# Design review: a minibinder against a MobA-like NTP transferase domain

The target was a MobA-like NTP transferase domain-containing protein from Candidatus Thermoplasmatota.

Target sequence: MTVLVLVGGRGSRLGGPKHSAPLCGKPLLRWVLDSVPSDLGEVIVVSPVRPGGLDDADWIWDPGKGPAVALRTAAEHLDGRALLVGGDMPLLEPDALRLVYKIPSEATVPLWSNGFMEPLHAAYDMGAVLRTTSNSLHGLVWELNPALVSAEYMVWRFGSHIFFNVNTEEDLARATRILRSLRSRECS

Starting binder sequence: DIYEDLDLDDEEFEDIMILFKAMIEIAKKFKKGFKKVLKRILKFIDFLKKKSENDEERQESLEKIKKKVKKAMKKHEEEEEKEER

Folding the sequences together gives this model.
Amino acid sequence: MTVLVLVGGRGSRLGGPKHSAPLCGKPLLRWVLDSVPSDLGEVIVVSPVRPGGLDDADWIWDPGKGPAVALRTAAEHLDGRALLVGGDMPLLEPDALRLVYKIPSEATVPLWSNGFMEPLHAAYDMGAVLRTTSNSLHGLVWELNPALVSAEYMVWRFGSHIFFNVNTEEDLARATRILRSLRSRECS
Amino acid sequence: DIYEDLDLDDEEFEDIMILFKAMIEIAKKFKKGFKKVLKRILKFIDFLKKKSENDEERQESLEKIKKKVKKAMKKHEEEEEKEER
């Protein structure tokens, strides 16, 4: 099994590269990488520029043309099934990722009852991804006739934090409070 | 084919059963577009029934949810026919 961590964007709302923004004294990307235990397989960062300090993760270049293009670019290097997560999701839960991975389809994607998806917390068949043409991840998912899973159930089971993205200083403050509650030994 | 090596413990099985029920409820809210999703759920249910031939508790749970999915699919077909009038 492979876990793809999509790193992109320039982090303009955070005054610099988003993946290096400090969260409880540790880079945001490090929280994401540490949230994916080694038993879920190899971790590969997908980004236009290799992030610094990645001794424990491989890297695949992508052209910086959005998440659908990034996923297809990564799929050229991979076979089989992979998890895709956002590099701005520092509060992932391994069991939530395992649940998505174990429901087999060309794409297994959490869906909110209002119609929004979580395509950056999902599993994909890399061969099927290569056959897609959409420039949006949402459109790519629908080209695959996905298995859709209730995002509300996942939040109830694993916590509302599992889909949390960090984009702003306010988001960093919220993530800090959540980490202090859940993982006080790592964030005091 | 993509289901070939699936192995579920009892907790994972129960999580998937609850997810199927939740997806049926989501499908009731959408006008159209979920028929293919429900068909994939049926295919997965049939695969799990085959893998669980000697587990009567799982067989019973899977059969109950299969009936609910089929009912939801029929409801979508009936609504499509009414809207074409």

All structures and effects on binding described here were computed by a predictive model, and none was measured in a laboratory.

## The N-terminal loop and helix 1

The first step, Leu8→Phe in the binder's N-terminal loop, made predicted binding much weaker than that of the parent, meaning the best design so far. Leu8 had rested against target Lys102, and the variant could not be placed reliably on the target. A rigid aromatic ring may have fitted beside the lysine less well than leucine did.

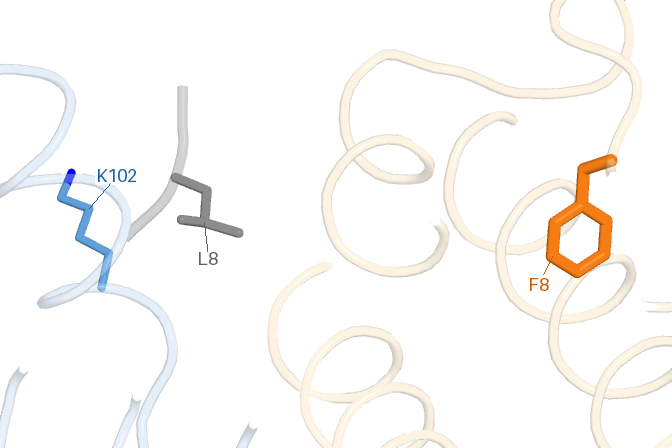
Leu8→Phe overlaid on the parent's pose beside target Lys102, with the old side chain gray, the new one orange and the target blue. The close-ups each come from a single predicted structure, whose polar contacts are dashed; some don't hold up in repeat predictions, and the text doesn't count them.

Leu6→Glu/Glu11→Trp/Leu19→Ile/Ala22→Thr, spanning the loop and helix 1, was also predicted to weaken binding greatly. In the parent, Leu6 touched target Lys102, Glu11 formed a salt bridge with target Arg157, and Ala22 grazed target Ser150. Leu19 nestled among target Leu99, Val149, Ser150 and Tyr153. No dependable complex emerged. Losing the charge pair or adding β-branched residues to a helix could have mattered, but the effects could not be separated.

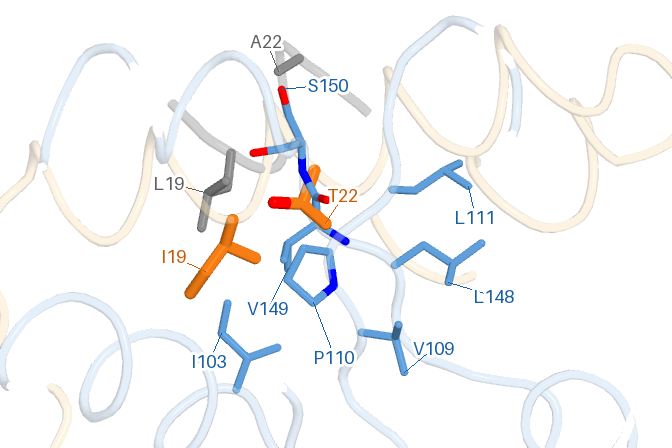
Leu19→Ile/Ala22→Thr on the parent's pose, near target Ile103, Leu111, Leu148, Val149 and Ser150.

With Leu19→Ala alone, predicted binding was weaker, and the binder's placement became uncertain. Alanine suits a helix, but its methyl group probably could not fill the largely hydrophobic space that leucine had occupied between target Leu99, Val149 and Tyr153.

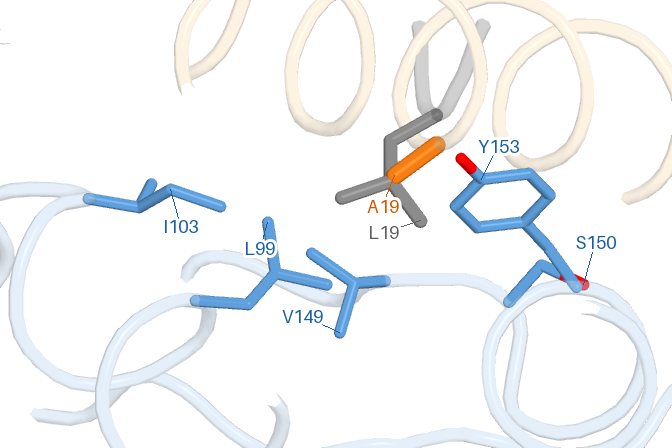
Leu19→Ala among target Leu99, Ile103, Val149, Ser150 and Tyr153.

Ile2→Leu left predicted binding about the same and was not kept. This loop position still lay against target Pro104 and now reached Ser105, while binder Phe30 gained a contact with target Ser113. The additional contacts brought no evident benefit.

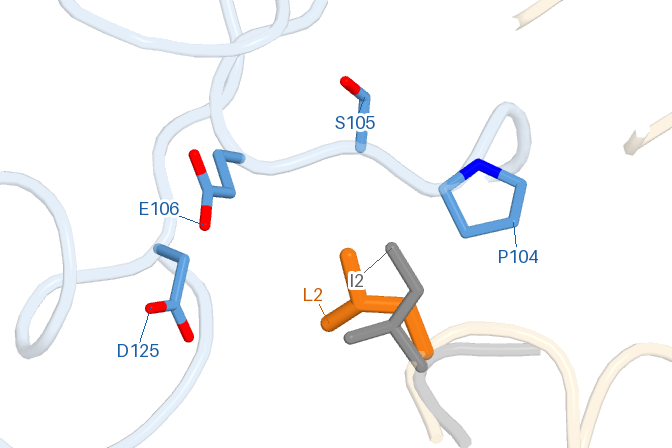
Ile2→Leu beside target Pro104, Ser105, Glu106 and Asp125.

## Helix 2 and the neighboring contacts

Predicted binding was much weaker after Leu6→Ile/Glu11→Ile/Ile16→Val/Arg40→Asn. Besides altering the loop, this step removed the acidic partner of target Arg157 and shortened Ile16, which had leaned on target Ile103. It also replaced the helix 2 arginine that hydrogen-bonded to the backbone of target Asn145. The variant had no trustworthy pose, and no single replacement could be blamed.

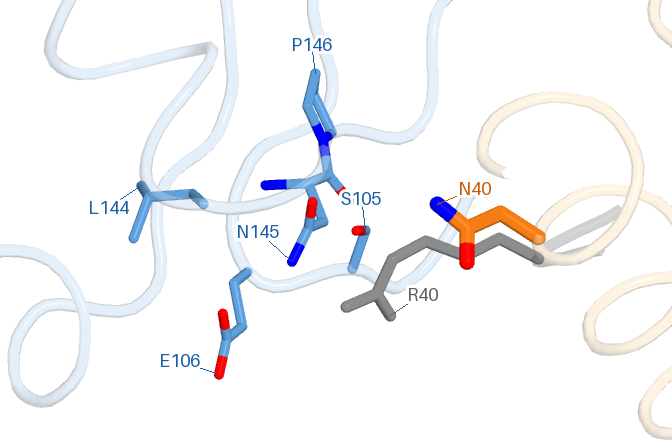
Arg40→Asn on the parent's pose, near target Ser105, Leu144, Asn145 and Pro146.

Phe44→Glu, further along helix 2, was predicted to weaken binding sharply. The phenyl ring had covered target Ile103 and Pro104, and without it the binder found no settled position. A carboxylate would probably have paid to shed its water against this nonpolar patch while gaining little in return.

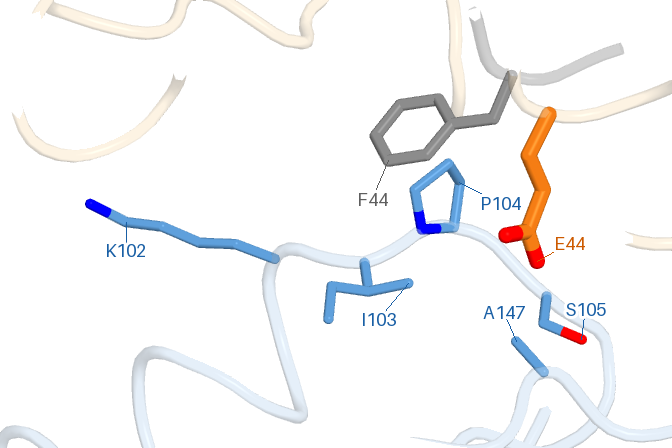
Phe44→Glu facing target Lys102, Ile103, Pro104 and Ala147.

Ile2→Leu/Glu11→Pro/Ile26→Leu/Lys29→Pro gave much weaker predicted binding. In the parent's helix 1, Glu11 paired with target Arg157, Ile26 met target Ser113 and Ser150, and Lys29 brushed the same Ser113. The variant's placement was unreliable. The prolines were the likeliest cause, since proline lacks the amide hydrogen that helical bonding requires and Ile2→Leu alone had been tolerated.

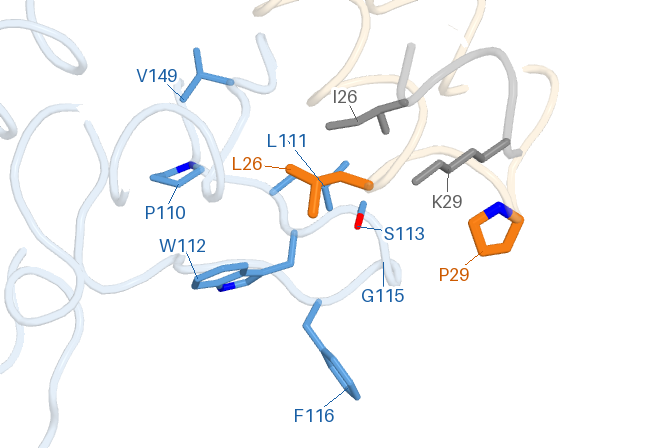
Ile26→Leu/Lys29→Pro on the parent's pose, near target Leu111, Trp112, Ser113 and Gly115.

Arg40→Asn by itself made predicted binding much stronger, and this variant became the parent. Arginine had lain against target Asn145 and hydrogen-bonded to its backbone, whereas asparagine bonded to the backbones of both Asn145 and Pro146. Binder Lys36 also gained a hydrogen bond to the backbone of target Leu144, and binder Phe30 added contacts with target Ser113 and Asn114. The short, neutral amide may have let helix 2 settle closer. Its benefit had apparently been masked by the replacements that accompanied it earlier.

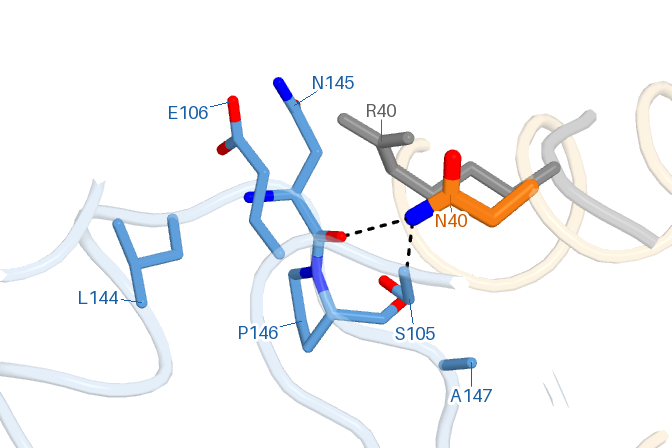
Arg40→Asn beside target Ser105, Leu144, Asn145, Pro146 and Ala147.

## Around target Ser113 and Tyr153

Lys29→Arg made no appreciable difference to predicted binding, so the parent stayed. Arginine turned a glancing contact with target Ser113 into a hydrogen bond, which perhaps merely substituted for one with water.

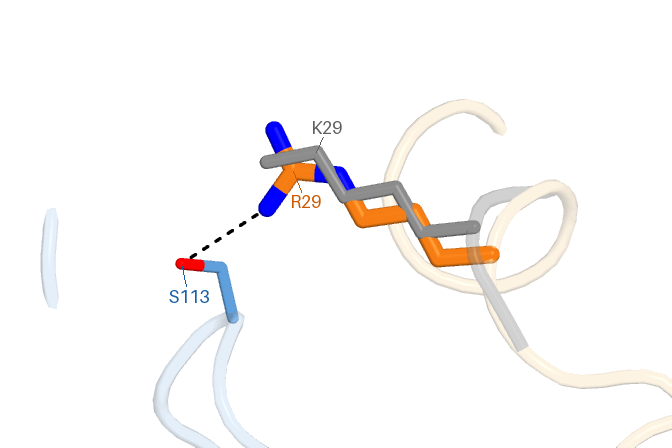
Lys29→Arg next to target Ser113.

Predicted binding was likewise essentially unchanged by Ile26→Leu, which was not adopted at this step. Both isomers sat against target Ser113, suggesting that side-chain branching mattered little there.

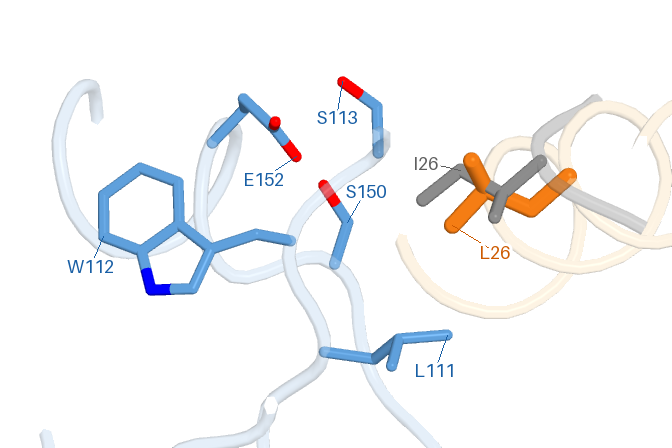
Ile26→Leu near target Leu111, Ser113, Ser150 and Glu152.

Asp7→Trp/Glu11→Tyr/Ile18→Ala/Asn40→Lys was predicted to weaken binding greatly. Trp7 lost the backbone hydrogen bond that Asp7 had made to target Lys102. Tyr11 touched and hydrogen-bonded to target Arg157 but could not form a salt bridge, and Ala18 offered target Tyr153 a smaller surface. Lys40 kept the bond to the backbone of target Asn145 but only rested against Pro146. Elsewhere, some packing was gained and some lost, and binder Lys36 gave up a bond to the backbone of target Trp142. The lost polar interactions were a plausible cause, though none was isolated.

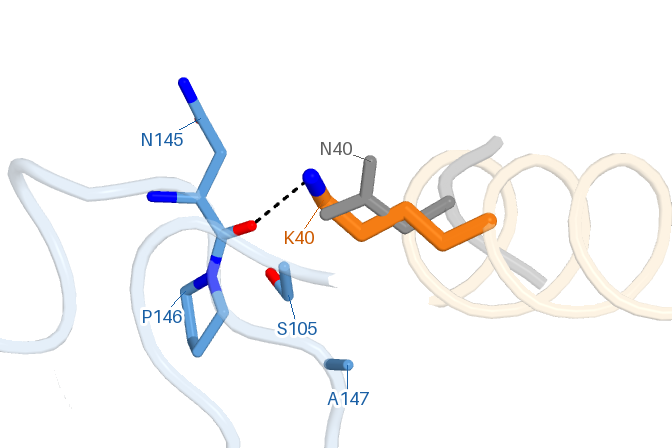
Asn40→Lys beside target Ser105, Asn145, Pro146 and Ala147.

Leu6→Val/Ala22→Arg/Ile26→Leu/Phe30→Tyr was predicted to strengthen binding, and the whole set was carried forward. Position 6 shifted from target Lys102 to Pro104. Arg22 extended across target Ser150 and Tyr153, where alanine had scarcely reached, and Leu26 added target Leu111. In the loop after helix 1, Tyr30 traded packing along target Ser113 to Gly115 for a hydrogen bond to the Ser113 backbone. Binder Ile2, Ile16 and Lys36 also gained contacts. Filling space at position 22 may have helped, but the credit belonged to the combination.

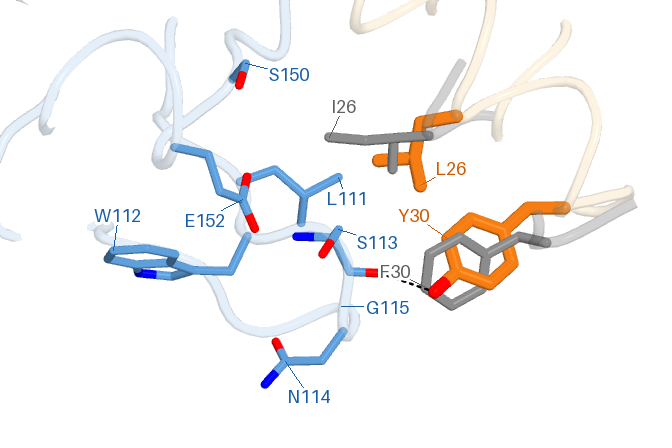
Phe30→Tyr/Ile26→Leu near target Leu111, Ser113, Asn114 and Gly115.

## The target's Trp142 to Val149 segment

After Met23→Leu in helix 1, predicted binding was much weaker. Methionine had lain across target strand residues Leu111, Leu148 and Val149, and the leucine variant yielded no convincing complex. Both residues are hydrophobic, so shape was the probable difference: a slender, flexible chain can fit where a branched one cannot.

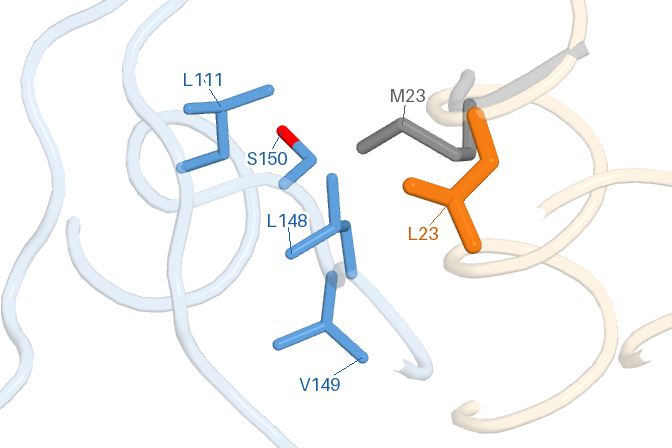
Met23→Leu on the parent's pose, against target Leu111, Leu148, Val149 and Ser150.

The charge reversal Lys36→Glu in helix 2 was predicted to weaken binding severely. Lysine had hydrogen-bonded to the backbones of target Trp142 and Leu144 while lying against Pro146. Glutamate cannot donate such bonds and would be expected to repel carbonyl oxygens, which may explain why the variant lacked a well-defined pose.

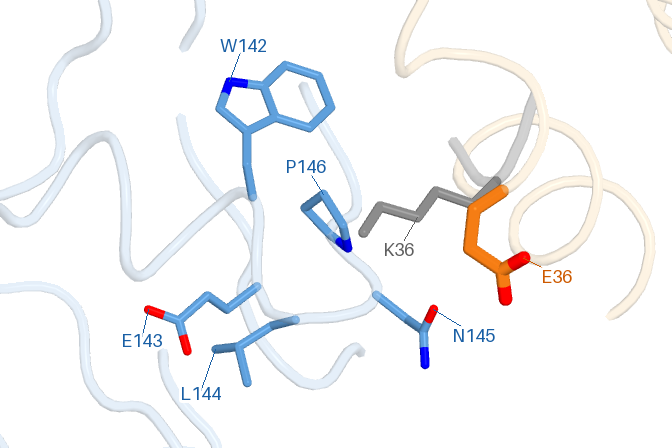
Lys36→Glu on the parent's pose, near target Trp142, Glu143, Leu144 and Pro146.

Gly33→His, early in helix 2, gave much stronger predicted binding and produced a new parent. Glycine had hardly reached target Trp142, whereas histidine packed against it, plausibly covering part of the broad indole surface. Nearby contacts also changed. Binder Arg22 gained a hydrogen bond to target Ser150, binder Met23 exchanged target Leu111 and Val149 for Ala147, and binder Leu26 left target Ser113. At the N-terminus, binder Ile2 picked up target Arg81.

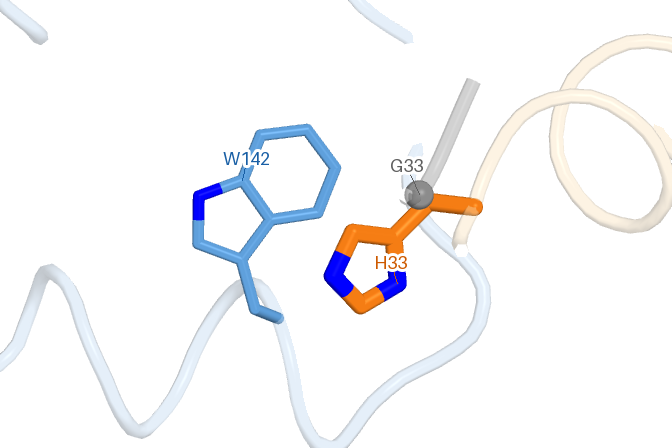
Gly33→His beside target Trp142.

## Helix 3

Glu80→Met left predicted binding about level and was not retained. Neither side chain made a consistent contact with the target from this helix 3 position. Binder Lys36 lost its contact with target Pro146, at no apparent cost.

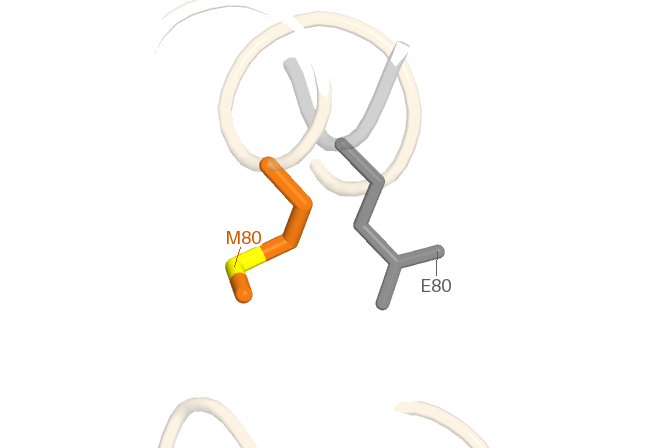
Glu80→Met, with no target residue close enough to be drawn.

## The whole interface

The best design carried Leu6→Val/Ala22→Arg/Ile26→Leu/Phe30→Tyr/Gly33→His/Arg40→Asn. Its predicted binding was much stronger than that of the starting binder, and its interface was modelled with confidence.

Final binder sequence: DIYEDVDLDDEEFEDIMILFKRMIELAKKYKKHFKKVLKNILKFIDFLKKKSENDEERQESLEKIKKKVKKAMKKHEEEEEKEER

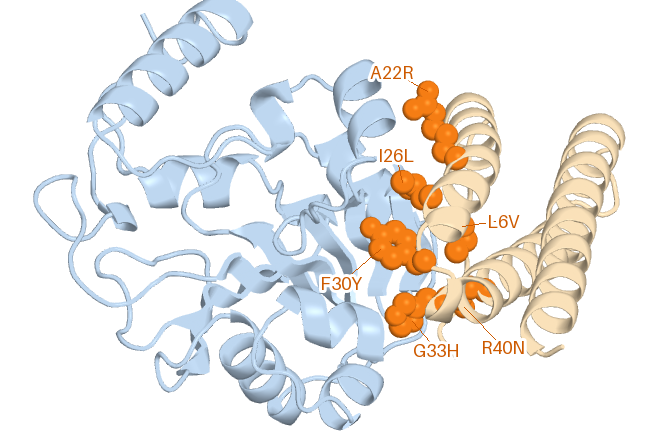
The final complex, with the target pale blue, the binder pale orange and the side chains that differ from the start as orange spheres.

The predictions favored a binder whose helix 2 closely followed the target's Trp142 to Pro146 stretch. That meant a ring at position 33 against Trp142, a positively charged donor at 36 for the target backbone, and a short amide at 40. They also favored hydrophobic anchors of suitable size and shape: Leu19 between target Leu99 and Tyr153, unbranched Met23 on target Leu148, Phe44 over target Ile103 and Pro104, and aliphatic Leu8 beside target Lys102.

The best design kept acidic Glu11 and Asp15 opposite target Arg157, and Glu12 opposite target Lys102, although none was tested alone. Arg22, reaching target Ser150 and Tyr153, was supported only as part of a combination. Conservative replacements at positions 2, 26 and 29 made little difference, as did methionine at 80. The predictions disfavored a bulky ring at 8, a small residue at 19, leucine at 23, negative charge at 36 or 44 and, less directly, prolines in helix 1.